# Antibody Fv swaps at the ricin B-type lectin domain of xylanase A

The target was the ricin B-type lectin domain of endo-1,4-beta-xylanase A from Streptomyces lividans.

Target sequence: SGRCLDVPDASTSDGTQLQLWDCHSGTNQQWAATDAGELRVYGDKCLDAAGTSNGSKVQIYSCWGGDNQKWRLNSDGSVVGVQSGLCLDAVGNGTANGTLIQLYTCSNGSNQRWTRT

Starting Fv, numbered sequentially along each chain: VH: EVQLVQSGAEVKKPGASVKVSCKASGYTFTDHFIHWVRQAPGQGLEWIGGINLLSLVPKYRQKFQGRVTMTADTSTSTVYMELSSLRSEDTAVYYCARDSTEDPVIDPGSAFGVWGQGTLVTVSS VL: DVQVTQSPSSLSASVGDRVTITCRSSQSLPEYKGKSYLSWYLHKPGKAPQLLIYEASSRASGVPDRFSGSGSGTDFTLTISSLQPEDFATYYCMQYFKSPYTFGQGTKVEIK

Every structure and binding outcome described here was predicted by computation rather than measured.

## Heavy-chain CDR3 and the surface around target W64

The first mutant combined heavy-chain V105->A and G109->F, and predicted affinity increased. A105 kept a backbone hydrogen bond to target S56 and added one to S53. Where glycine had only grazed target Q83, F109 lay against target W64, G66, D67, N68 and Q83. Filling that space plausibly helped, although the swaps were not separated. This mutant became the working design.

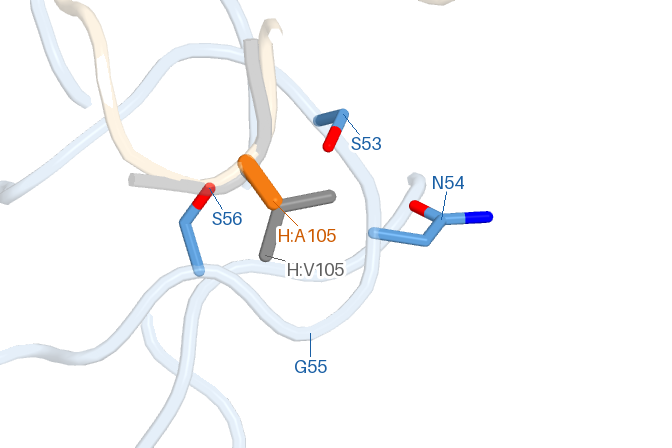
Heavy-chain V105->A, with the old side chain in gray, the new one in orange and target S53, N54, G55 and S56 in blue. Each close-up shows one of several predicted models, with close polar atoms joined by dashes; the text goes by what most predictions agree on, which may be fewer bonds.

With heavy-chain F109->N, the modelled interface improved. Asparagine gave up most of the ring's contacts but stayed against target W64 and hydrogen-bonded to target Q83, which lost its bond to heavy-chain K59. A compact amide may suit this largely polar site better than a phenyl ring. The swap was carried forward.

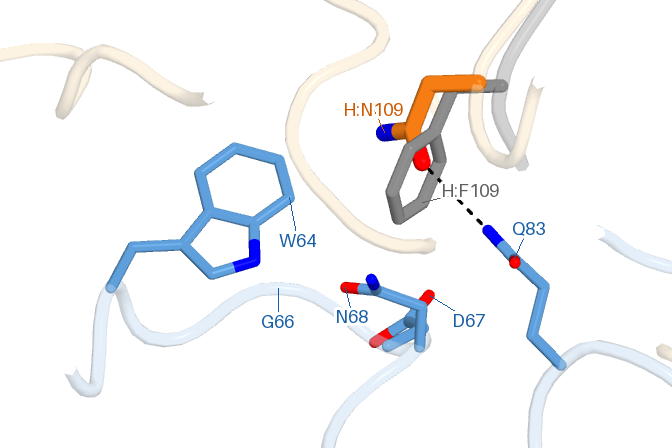
Heavy-chain F109->N beside target W64, G66, D67, N68 and Q83.

Light-chain Y37->F left predicted affinity essentially unchanged. Either ring rested on target W64, suggesting that the hydroxyl contributed little. The working design kept tyrosine.

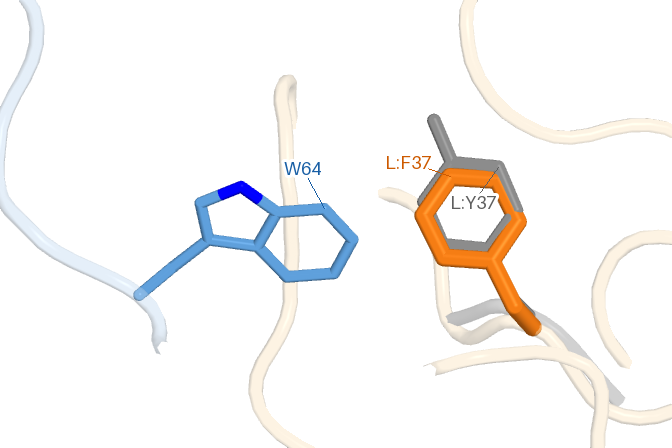
Light-chain Y37->F next to target W64.

Heavy-chain P108->H was computed to be unfavorable and was dropped. Proline had sat against target A50 and N68. Histidine also reached target G51 and W64 and added side-chain hydrogen bonds to N68 and Q83, but heavy-chain N109 lost its hold on W64 and Q83. The larger residue apparently gained contacts at its neighbor's expense, and removing proline may have loosened the loop.

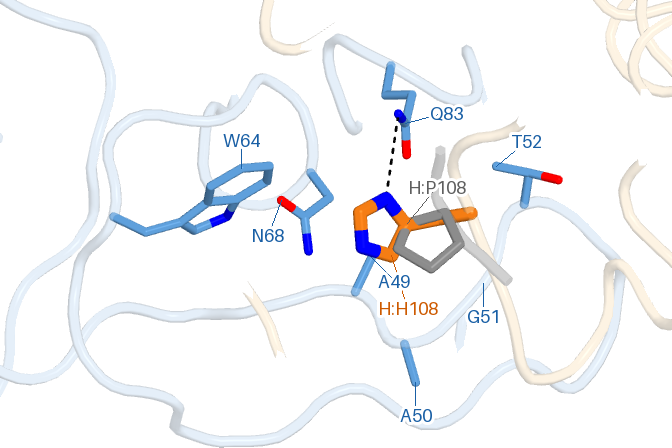
Heavy-chain P108->H among target A50, G51, W64, N68 and Q83.

## Heavy-chain CDR2 and both CDR3 loops

Pairing heavy-chain L54->Y with D107->L produced a large predicted loss, and neither was kept. L54 had contacted target S53, N54 and L86, while D107 had skimmed target A50 to T52. The mutant could not be placed reliably on the target, so its contacts offered no explanation.

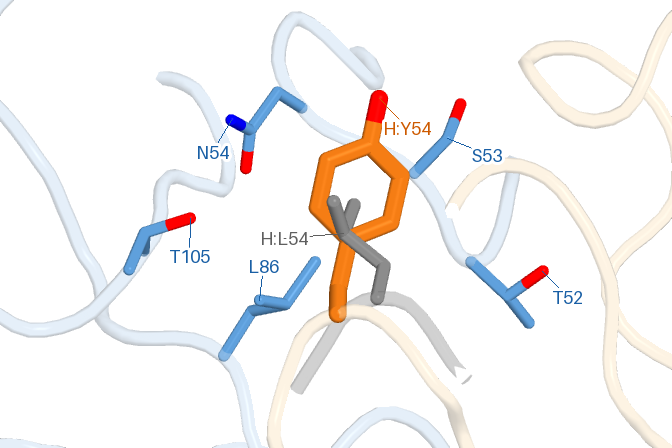
Heavy-chain L54->Y near target S53, N54 and L86.

Predicted affinity was lower with heavy-chain A105->V and light-chain K98->Q. Valine lost alanine's backbone hydrogen bond to target S56, and neighboring heavy-chain P104 lost its contacts with target T52 and S53. Q98 removed a positive charge near target K70 and bonded to the backbone of target G65. That looked helpful, making the valine the likelier cost, though this was not isolated. Both swaps were set aside.

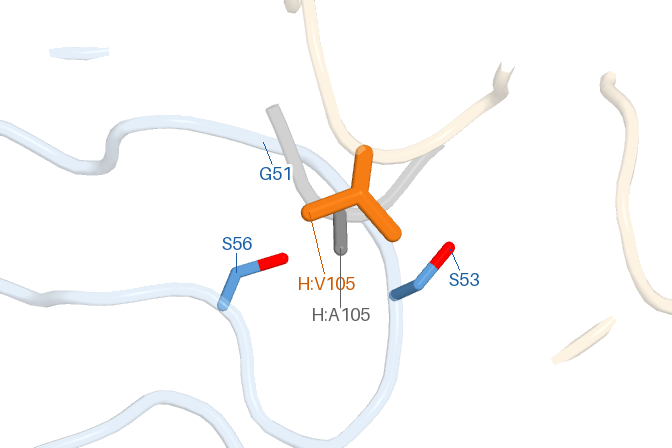
Heavy-chain A105->V alongside target G51, S53 and S56.

When light-chain K98->Q was combined with heavy-chain V57->N, the modelled interface deteriorated. N57 kept valine's contact with target G85 and added a hydrogen bond to its backbone, but heavy-chain N52 lost its bond to target T52. Q98 made only glancing contact. Relieving the like-charge pairing with target K70 was therefore not enough in either mutant, and the working design stood.

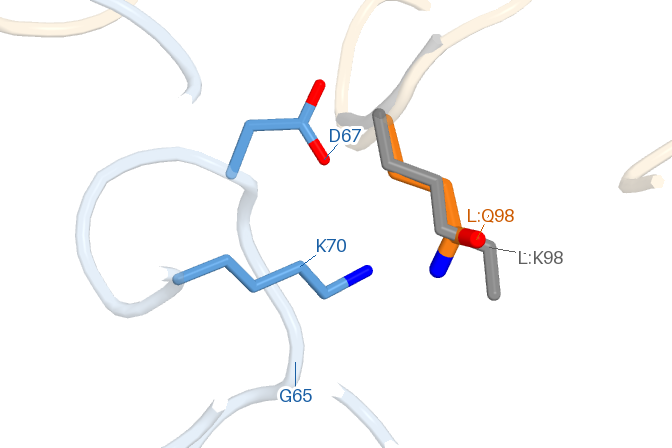
Light-chain K98->Q near target G65, D67 and K70.

Heavy-chain S55->H with light-chain S99->R decreased predicted affinity sharply and was discarded. H55 preserved serine's bond to the target S84 backbone but no longer touched L86. R99 replaced serine's hydrogen bonds to target D67 with a salt bridge and also bonded to target Q83. Meanwhile, heavy-chain N52, V57 and N109 lost contacts, and heavy-chain K59 came near the like charge of target R72. The bulkier pair may have displaced the surrounding loops.

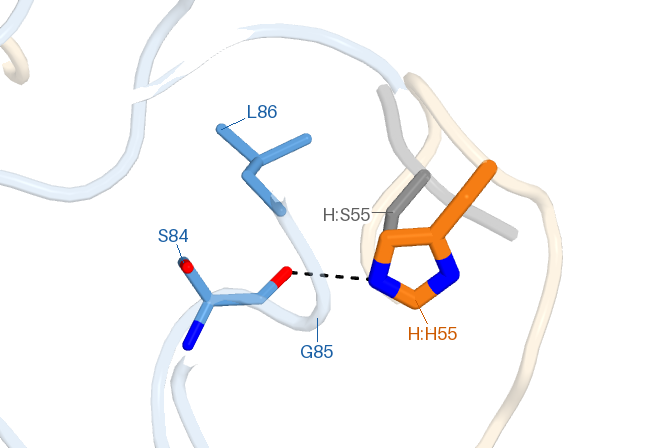
Heavy-chain S55->H beside target S84, G85 and L86.

Heavy-chain P104->L and A105->Y were together computed to be strongly unfavorable. The old residues had made backbone hydrogen bonds to target T52 and S56, with proline also resting on S53. Neither replacement held a stable contact, suggesting that this stretch needed proline's rigidity, small side chains or both. P104 and A105 were retained.

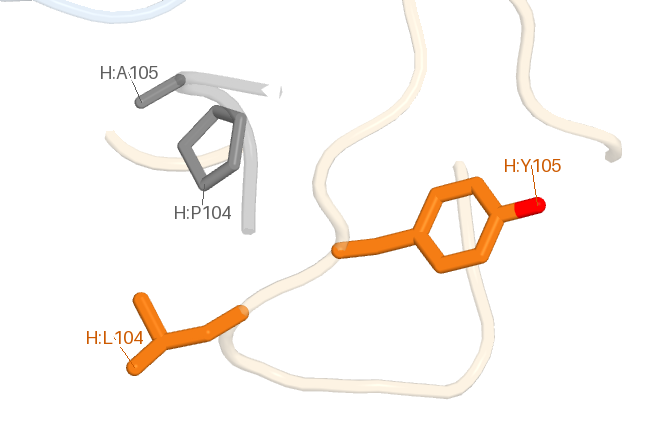
Heavy-chain P104->L and A105->Y, with the old binder superimposed on the new pose and no target residue near enough to draw.

## Heavy-chain CDR2 and contacts at target Y61 and W64

Predicted affinity was far lower after heavy-chain N52->H and light-chain K33->A, so the pair was dropped. N52 had bridged the backbones of target T52 and S84, and K33 had lain against target Y61. No dependable binding geometry emerged, leaving the cause unresolved.

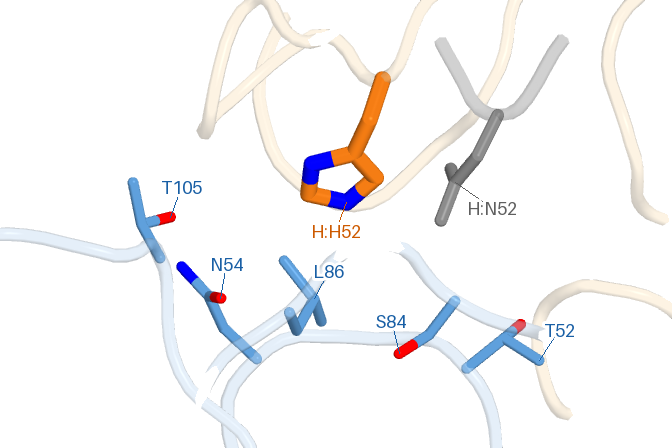
Heavy-chain N52->H near target T52, N54, S84 and L86.

Heavy-chain L54->T plus N109->H gave a predicted loss and was not adopted. Threonine touched the same target residues as leucine. H109 met target W64 and N68 but lacked asparagine's bond to Q83, while light-chain S99 lost its bonds to target D67. These missing polar contacts might account for the result.

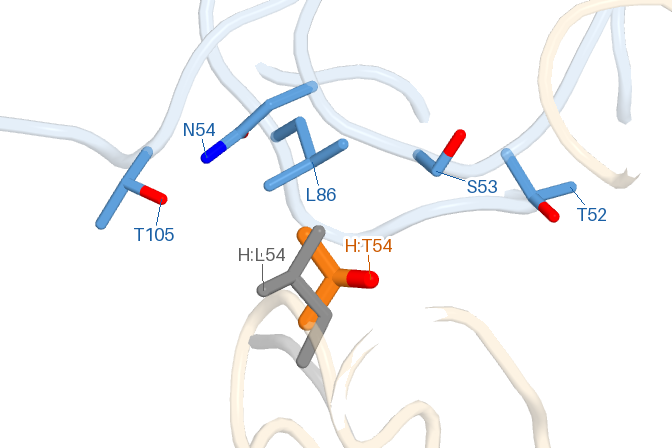
Heavy-chain L54->T beside target S53, N54 and L86.

The modelled interface deteriorated severely with heavy-chain N52->H and S55->Y. Both original side chains had hydrogen-bonded to the target S84 backbone, but the mutant's placement was too uncertain to show what replaced those bonds. The working design was unchanged.

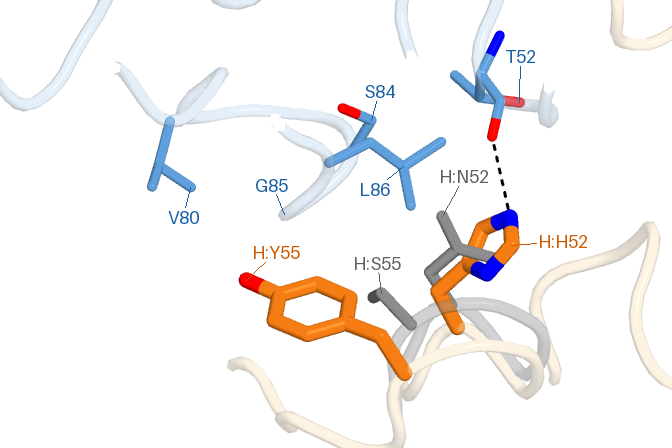
Heavy-chain N52->H and S55->Y with target T52, S84, G85 and L86.

Light-chain F97->I lowered predicted affinity. Phenylalanine had covered target W64, G65 and G66, whereas isoleucine reached only W64, and the bond to target Q83 passed from heavy-chain N109 to K59. A flat ring probably fitted the glycine-rich surface better than a branched chain. F97 stayed.

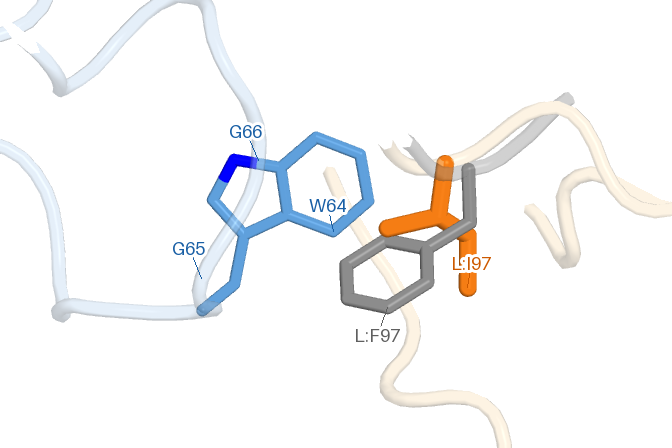
Light-chain F97->I next to target W64, G65 and G66.

Heavy-chain L54->N with I106->S yielded a slight predicted gain and became the working design. The new asparagine still touched target S53 and L86, bonded to the backbone of target N54, and used its own backbone to bond to target T105. Position 106 only brushed the target before and after. Heavy-chain K59 and light-chain Y101 took over from heavy-chain N109 in bonding to target Q83, while light-chain F97 and S99 gave up contacts with target G66 and D67, respectively. These trades may explain the small margin.

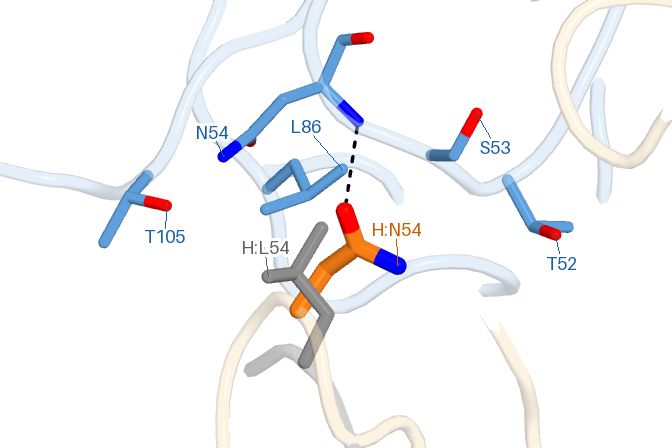
Heavy-chain L54->N among target S53, N54, L86 and T105.

## The whole interface

The best design carried heavy-chain L54->N, V105->A, I106->S and G109->N. Its interface was confidently modelled, and its predicted affinity was far higher than that of the starting Fv.

Final sequence: VH: EVQLVQSGAEVKKPGASVKVSCKASGYTFTDHFIHWVRQAPGQGLEWIGGINLNSLVPKYRQKFQGRVTMTADTSTSTVYMELSSLRSEDTAVYYCARDSTEDPASDPNSAFGVWGQGTLVTVSS VL: DVQVTQSPSSLSASVGDRVTITCRSSQSLPEYKGKSYLSWYLHKPGKAPQLLIYEASSRASGVPDRFSGSGSGTDFTLTISSLQPEDFATYYCMQYFKSPYTFGQGTKVEIK

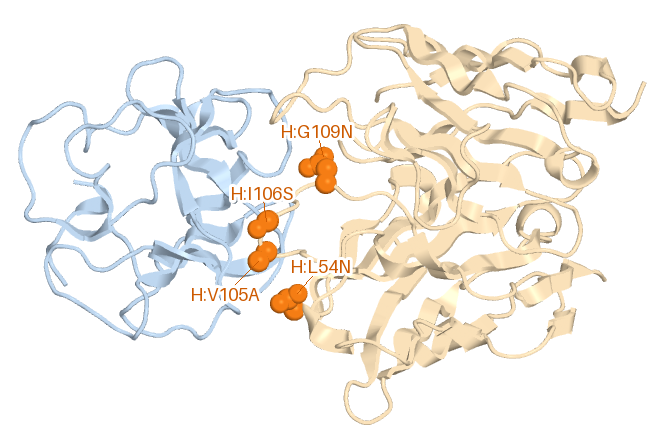
The final complex, with the target in pale blue, the binder in pale orange and side chains that differ from the start as orange spheres.

In heavy-chain CDR2, the predictions favored compact polar residues able to bond to the target backbone: N52, S55 and, more tentatively, N54. Heavy-chain K59 supplied a positive partner for target D67. In heavy-chain CDR3, they favored P104 and a small A105 along target G51 to S53, proline at 108, and asparagine over phenylalanine at 109. Light-chain aromatics Y32, Y37 and F97 surrounded target W64, with the ring preferred at 97 and the hydroxyl dispensable at 37.

The predictions disfavored histidine at heavy-chain 108 and isoleucine at light-chain 97. They also disfavored mutants with bulkier residues at heavy-chain 52, 55, 104 or 105, although that evidence came only from paired swaps. An added hydrogen bond or salt bridge often failed to bring a predicted gain when existing contacts were lost alongside it.